Q: How does an antibody grip a site where valine and alanine share a helix with charged glutamate and arginine, beside a loop of polar groups? That is the problem posed by this KTSC domain-containing protein from Pseudomonadota.

The target is: MDRYKNLSGQSNVVAYELAQGSISVEFASGTYRTYVYDSNRPGPVMVAELQRLAVAGRGLNSYISSVVKSNFSRKY

The starting antibody Fv is: VH: QITLKESGPTLVKPTQTLTLTCTFSGFSLDDGGVVMSWIRQPPGKALEWLASIFASGLQLYNPSLKSRLTVTKDTSKNQVVLTMTNMDPVDTATYYCARLYTNNLDYWGQGTLVTVSS VL: DIQMTQSPSSLSTSVGDRVTITCRASQDISNKLAWYQQKPGKAPKLLIYDASTRQSGVASRFSGSGSGTDFTFTISSLQPEDVATYFCQQYYTLPQTFGQGTKLEIK

Predicted structure:
């Protein structure tokens, strides 16, 4: 996994892993720490935005909490 | 009330560049989960996705047409603009803008027929 | 690209009849398939998404089923206002792709 830059300093996202058509996101806290977003959930359009925000280091957690919400493929 | 309306030329000549504007109201591109899309339908044929644009400025293009397409936005005017270069008679179609919200094209404009002929 | 093959291309039937339209994807798209209704001179309207979930405000006579590659759209009892062209769409991979449509008419 790659380290999330956390340019705001306030994000609970710590790391991410890009793959073709998917992203895994690791959070600092919670019962589940890793969430997988792919073509099944939330679909390729939202995955493209998730990947862009992850690389940018800003706005990823906000986009997840306000737009994607519980529309992930897996958690663990 | 959500509305979308396409505007631009209805007749273009082969090789010319088409520019279409989608003006929408009742929502903002900055509202969470909104992505604006352009879709076309040639007469008697299937709908074809062309391009999408996010509030962030991220652009997605149909790979078969990517070299000819540019999509841009003006969030303060509630507008998105499609540019398509080197128009050909096979590009004659009804062009729609539509809102993609959470994966689904839930609101569409009425469409504008663009005819490409000399 | 994922090709969507729709059948039949046209259909003429009577008010009250059950209508069935099929859509086949060239590869597995899970349940990421939508159905649209397009009346003459109007924009498409979303009816069904995720193969079987009815969009809000859509009449209960419209339904969808299937997963993987084979999908079915059903109108349980055809009404006069259902004269339209119906399209399927996959959104599992980019580019999103559409079926060629089924024109539905009343005898």
């Amino acid at each position: 996994m790659d380290r999330y830059k956390n340019l705001s300093g306030q994000s609970n996202v710590v790391a991410y892993e890009l793959a073709q058509g998917s992203i895994s996101v690791e959070f600092a806290s919670g019962t589940y720490r890793t969430y997988v977003y792919d073509s099944n959930r939330p679909g390729p359009v939202m995955v493209a935005e998730l990947q862009r925000l992850a690389v940018a280091g800003r706005g990823l957690n906000s986009y997840i909490s306000s737009v994607v919400k519980s529309n992930f493929s897996r958690k663990y | 009330q959500i509305t979308l309306k396409e505007s631009g030329p209805t007749l273009v000549k082969p090789t010319q560049t088409l520019t279409l504007t989608c003006t929408f109201s009742g929502f903002s591109l900055d509202d969470g989960g909104v992505v604006m899309s352009w879709i076309r339908q040639p007469p008697g044929k299937a709908l074809e996705w062309l391009a999408s644009i996010f509030a962030s400025g991220l652009q997605l293009y149909n790979p078969s047409l990517k070299s000819r397409l540019t999509v841009t936005k003006d969030t303060s005017k509630n507008q998105v603009v499609l540019t398509m270069t080197n128009m050909d008679p096979v590009d004659t179609a009804t062009y729609y803008c539509a809102r993609l919200y959470t994966n689904n094209l839930d609101y569409w404009g009425q469409g504008t027929l663009v005819t490409v002929s000399s | 690209d994922i090709q969507m093959t729709q059948s039949p291309s046209s259909l003429s039937t009577s008010v009250g009849d059950r209508v069935t339209i099929t859509c086949r994807a060239s590869q597995d798209i899970s349940n990421k398939l939508a159905w649209y209704q397009q009346k003459p001179g109007k924009a498409p309207k979303l009816l069904i998404y995720d193969a079987s979930t009815r969009q809000s405000g859509v009449a209960s006579r419209f339904s969808g089923s299937g997963s993987g590659t084979d999908f079915t759209f059903t109108i349980s009892s055809l009404q006069p206002e259902d004269v339209a062209t119906y399209f399927c769409q996959q959104y599992y991979t980019l580019p999103q792709t559409f079926g060629q449509g089924t024109k539905l008419e009343i005898k």

A: It has to cover nonpolar surface while leaving polar groups a partner or access to water. Every structure and effect here is predicted, not measured. Numbering runs sequentially along each chain, with binder residues marked heavy or light. Each round is compared with the parent sequence, the best design so far.

Q: Light Gln96, in CDR-L3, only grazes target Val45. What would you expect Q96F to do to binding, if anything?

A: Probably strengthen it, and by a large predicted margin, so it enters the parent sequence. The phenylalanine packs against target Val45. A nonpolar side chain likely suits this neighbourhood better than an amide, which is costly to shield from water.

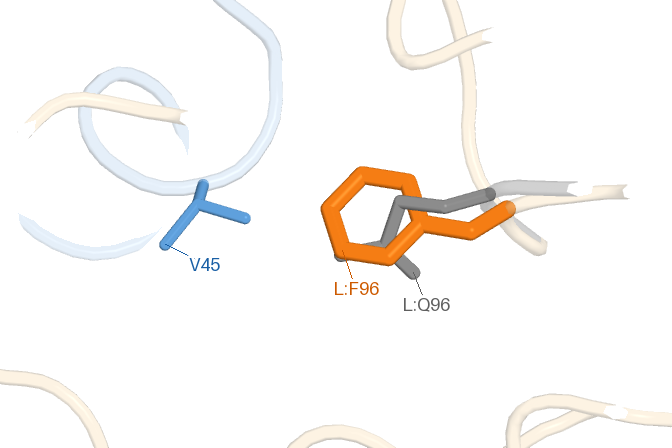
Light Q96F beside target Val45, with the old side chain gray, the new one orange and the target residue blue. Dashes in these pictures mark polar contacts in a single prediction; the text goes by what most predictions agree on, which may be fewer bonds.

Q: Heavy Gly32, in CDR-H1, hardly reaches target Val67. Suppose someone swaps in G32P. Is that an upgrade?

A: Yes, a predicted upgrade, and it is kept. Proline rests against target Val67, although heavy Leu58 loses contact with target Glu49, and heavy Leu60 with target Val45. The ring may help by adding nonpolar surface, stiffening the loop, or both.

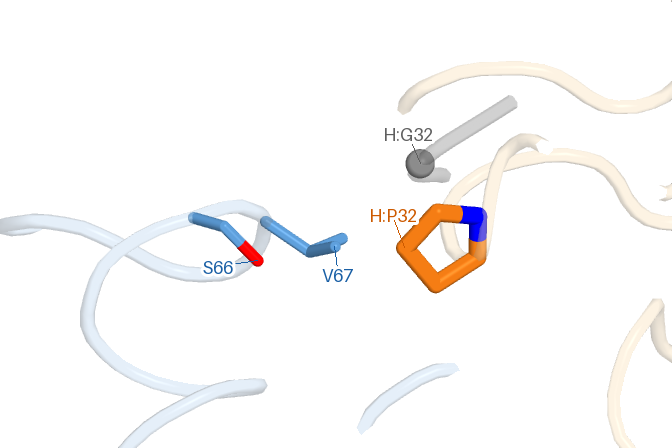
Heavy G32P with target Ser66 and Val67, the old binder laid onto the new pose.

Q: Heavy Leu58, in CDR-H2, lies against target Ala48 and Arg52. Would L58I bind any differently from the parent sequence?

A: Yes, far more weakly by prediction, so leucine stays. The variant cannot be placed reliably on the target, leaving no contacts to interpret. Isoleucine branches closer to the backbone and may fit poorly, but that is conjecture.

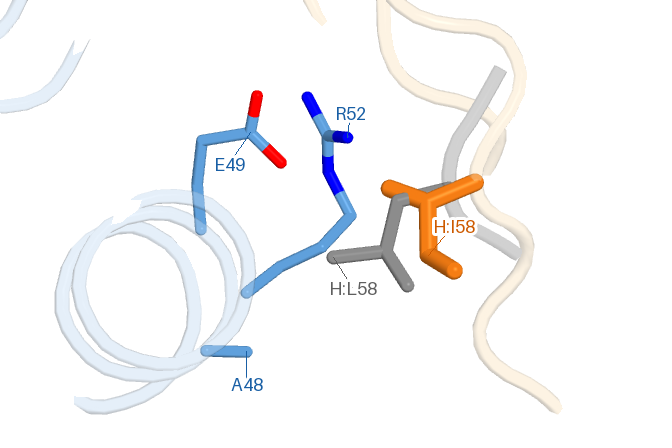
Heavy L58I with target Ala48, Glu49 and Arg52.

Q: In the same loop, heavy Phe54 covers target Val45 and Glu49. What do you expect from F54L?

A: Stronger binding is predicted, and the mutation is carried forward. Leucine keeps both contacts, while heavy Leu58 regains target Glu49 and heavy Leu60 regains target Val45. The smaller side chain plausibly lets the whole loop settle against the helix.

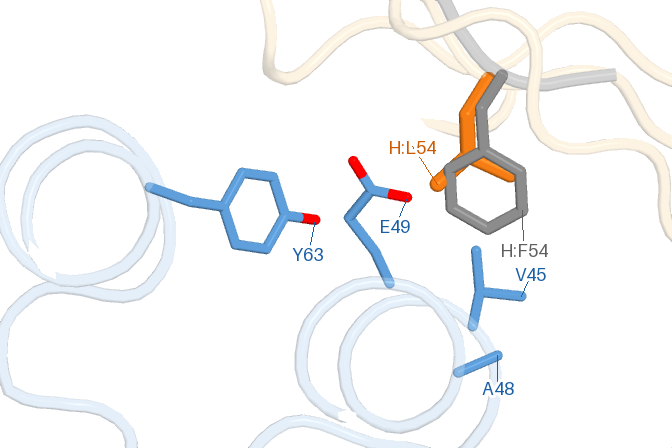
Heavy F54L with target Val45, Ala48, Glu49 and Tyr63.

Q: Light Lys32, in CDR-L1, leans on target Asn40 and hydrogen-bonds to its backbone. Would swapping in K32H be an upgrade?

A: No, the prediction is more of a wash, and lysine stays. Histidine keeps those contacts and adds a hydrogen bond to the backbone of target Ser39, but the backbone of light Tyr92 loses its bond to that serine. Gain and loss may cancel.

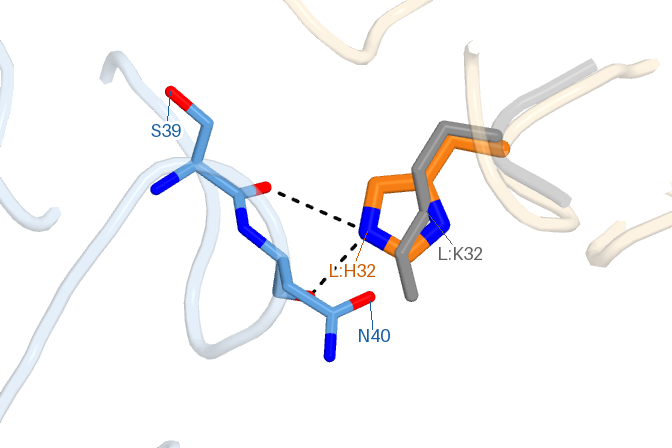
Light K32H with target Ser39 and Asn40.

Q: Next door, light Asn31 just brushes target Asn40. Would N31S leave binding any different?

A: No, essentially no different in the model, so the parent sequence stands. Serine makes no lasting target contact, and the asparagine probably has little to lose.

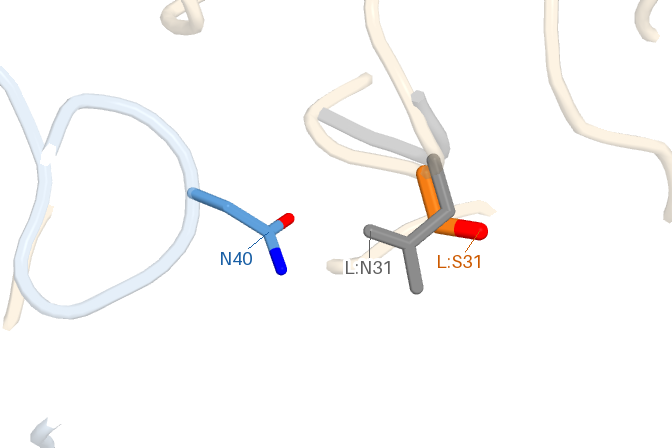
Light N31S with target Asn40.

Q: Light Tyr92, in CDR-L3, sits against target Ser39 and Asn40, and its backbone hydrogen-bonds to that serine. What should Y92H do to binding?

A: Probably nothing, going by the prediction, and tyrosine is retained. Histidine still touches target Ser39, without the backbone bond, and hydrogen-bonds to target Asn40, while light Ser30 loses its own bond there. This looks like polar partners trading places.

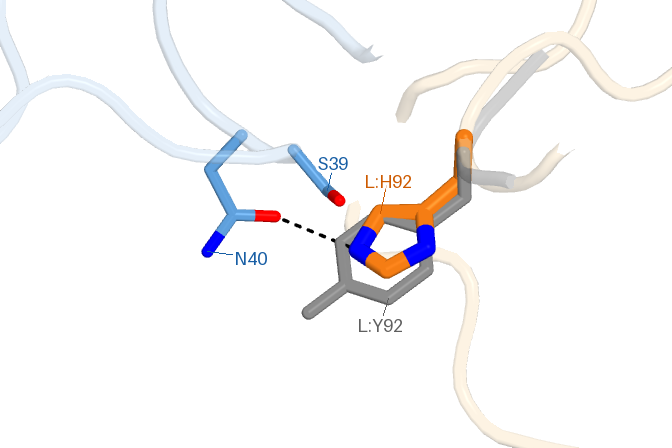
Light Y92H with target Ser39 and Asn40.

Q: Suppose light Asn31, with its faint touch on target Asn40, becomes nonpolar through N31L. Is that an upgrade?

A: No, it is computed to be about even, and is not adopted. Like serine, leucine finds no steady hold on the target. Added hydrophobicity presumably achieves little where there is nothing to bury it against.

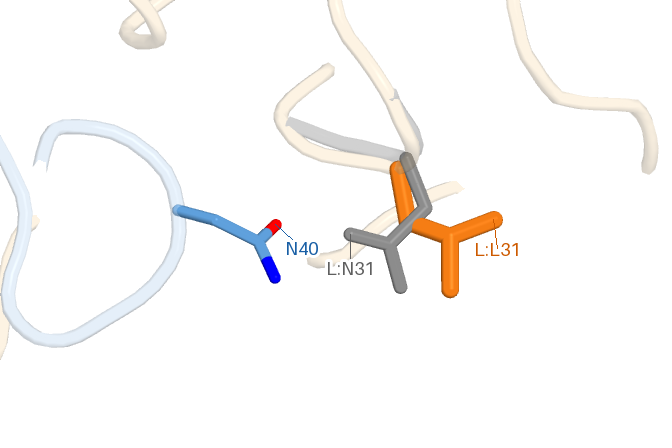
Light N31L with target Asn40.

Q: Light Ser30, in CDR-L1, hydrogen-bonds to target Asn40. Would S30Y bind any differently?

A: No, predicted binding is much the same, so serine remains. Tyrosine packs against target Asn40 in place of the hydrogen bond, and light Tyr92 loses its backbone bond to target Ser39. The packing may simply offset those losses.

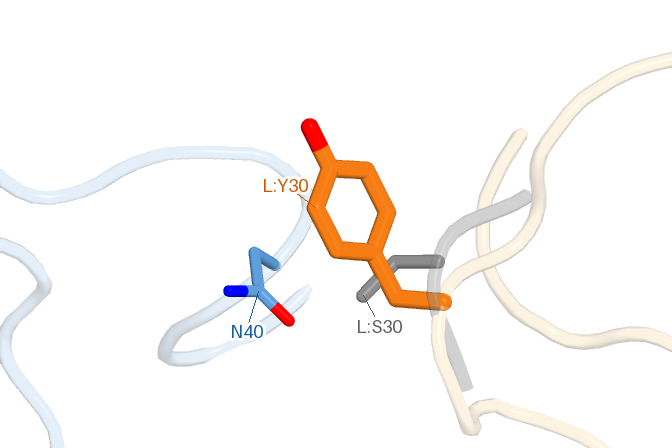
Light S30Y with target Asn40.

Q: Heavy Pro32 now rests on target Val67. What would you expect P32D to do?

A: Weaken binding greatly, by prediction, so proline stays. Aspartate has no stable target contact. It gives up the ring's rigidity and puts a charge near a nonpolar side chain, and either could explain the drop.

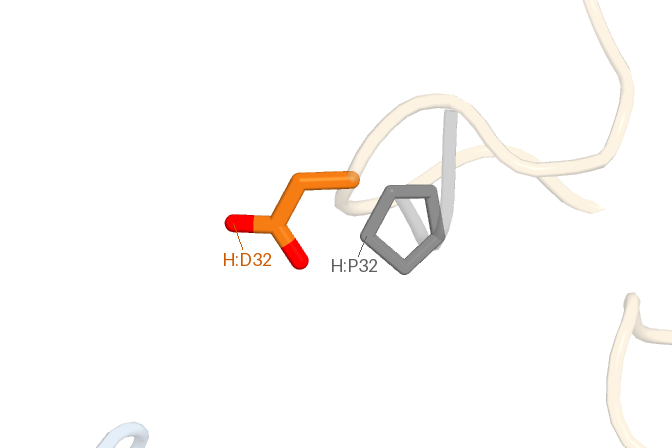
Heavy P32D, the old binder laid onto the new pose, with no target residue close enough to draw.

Q: Light Tyr92 contacts target Ser39 and Asn40. Suppose Y92F removes its hydroxyl. Is that an upgrade?

A: No, a modelled tie, and the parent sequence is unchanged. Phenylalanine preserves the packing on both residues and the backbone bond to target Ser39, which suggests that the hydroxyl is dispensable.

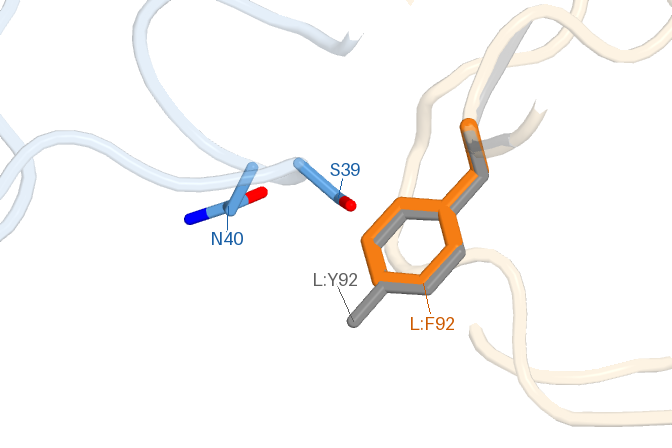
Light Y92F with target Ser39 and Asn40.

Q: Light Thr93, also in CDR-L3, skims target Ser39 and Pro44. Would T93S change how the antibody binds?

A: No appreciable change in strength is predicted, and threonine is kept. Serine retains only a glancing contact with target Pro44, so the missing methyl group probably does little at the interface.

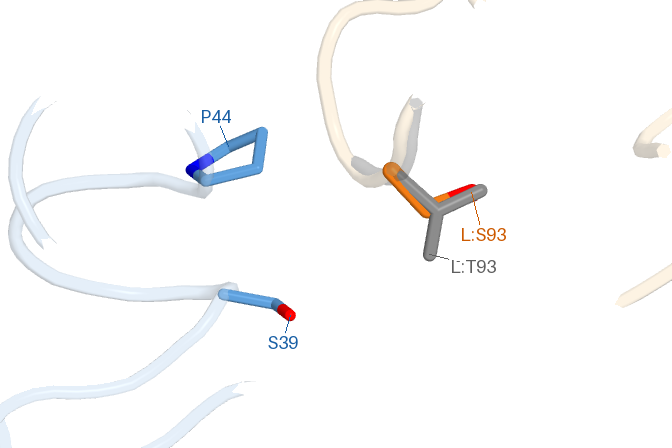
Light T93S with target Ser39 and Pro44.

Q: Heavy Leu60, in CDR-H2, presses on target Val45. What effect, if any, do you expect from L60V?

A: A large predicted weakening, so leucine remains. Valine scarcely reaches target Val45. Heavy Leu54, Leu58 and Leu100 also lose contact with target Glu49, Arg52 and Val45, respectively, while light Lys32, Leu94 and Phe96 gain contacts with target Asn40, Val45 and Pro44. Shortening the side chain seems to tip the target toward the light chain, whose gains do not compensate.

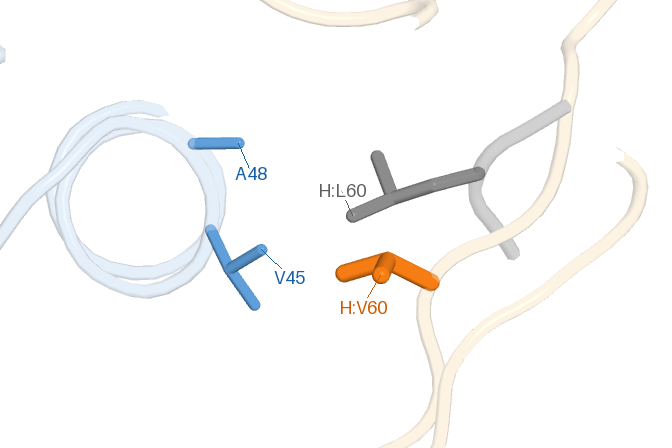
Heavy L60V with target Val45 and Ala48.

Q: Heavy Leu54 lies over target Val45 and Glu49. Would swapping in L54E be an upgrade?

A: No, a steep predicted downgrade, and it is set aside. Glutamate only grazes target Val45 and Tyr63. Heavy Pro32 comes away from target Val67, and heavy Leu58 from target Ala48 and Arg52. The likely costs are burying a charge beside valine and repelling target Glu49.

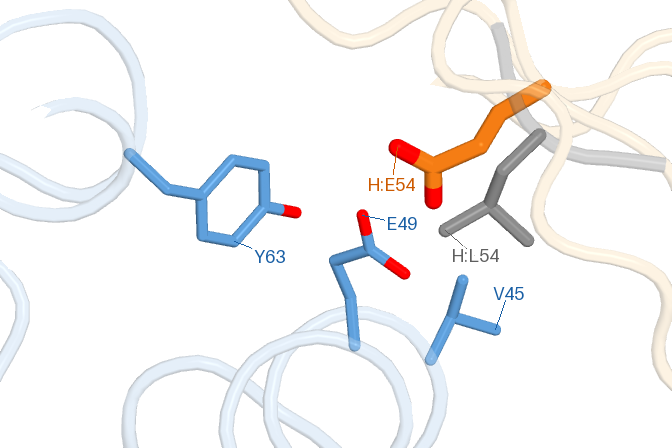
Heavy L54E with target Val45, Glu49 and Tyr63.

Q: Light Phe96 packs against target Val45. Would F96L bind any differently from the parent sequence?

A: No, essentially no differently by prediction, and phenylalanine stays. Yet leucine has no steady target contact, and heavy Leu100 loses target Val45, so the contacts do not explain the tie. Perhaps the earlier gain owes more to replacing glutamine with something nonpolar than to the ring itself.

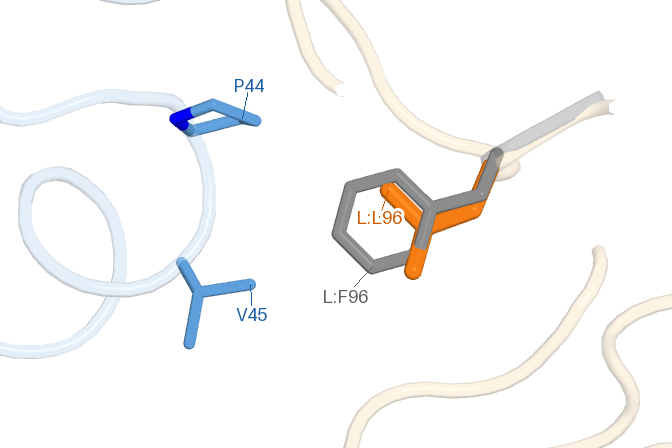
Light F96L with target Pro44 and Val45.

Q: Which variant ranks best overall?

A: The one with light Q96F, heavy G32P and heavy F54L. It is predicted to bind far better than the start, and its interface is modelled with confidence.

Its sequence is: VH: QITLKESGPTLVKPTQTLTLTCTFSGFSLDDPGVVMSWIRQPPGKALEWLASILASGLQLYNPSLKSRLTVTKDTSKNQVVLTMTNMDPVDTATYYCARLYTNNLDYWGQGTLVTVSS VL: DIQMTQSPSSLSTSVGDRVTITCRASQDISNKLAWYQQKPGKAPKLLIYDASTRQSGVASRFSGSGSGTDFTFTISSLQPEDVATYFCQQYYTLPFTFGQGTKLEIK

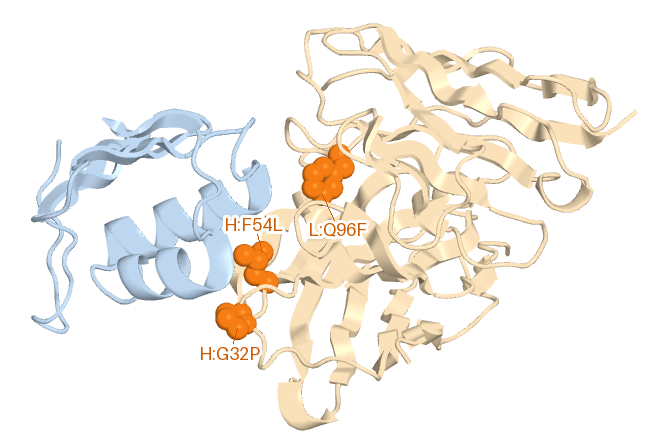
The final complex, with the target pale blue, the binder pale orange and side chains that differ from the start as orange spheres.

Q: So what does this target want from a binder?

A: The predictions favor a nonpolar enclosure around target Val45, formed by heavy Val35, Leu54, Leu60 and Leu100 and light Phe96, where leucine serves about as well. Around it, heavy Leu58 covers target Ala48, Glu49 and Arg52, heavy Pro32 meets target Val67, and light Leu94 meets target Pro44.

Hydrogen bonds run from heavy Ser56 to target Glu49 and from heavy Asn103 to the backbone of target Pro42, though no round tests them. Light positions 30 to 32, 92 and 93, near target Ser39 and Asn40, tolerate the mutations tried without benefiting.

The heavy chain is more demanding. The predictions favor proline at position 32 and leucine at 54, 58 and 60. They argue against acidic side chains at heavy 32 and 54, against branching close to the backbone at heavy 58 and 60, and against polar glutamine at light 96.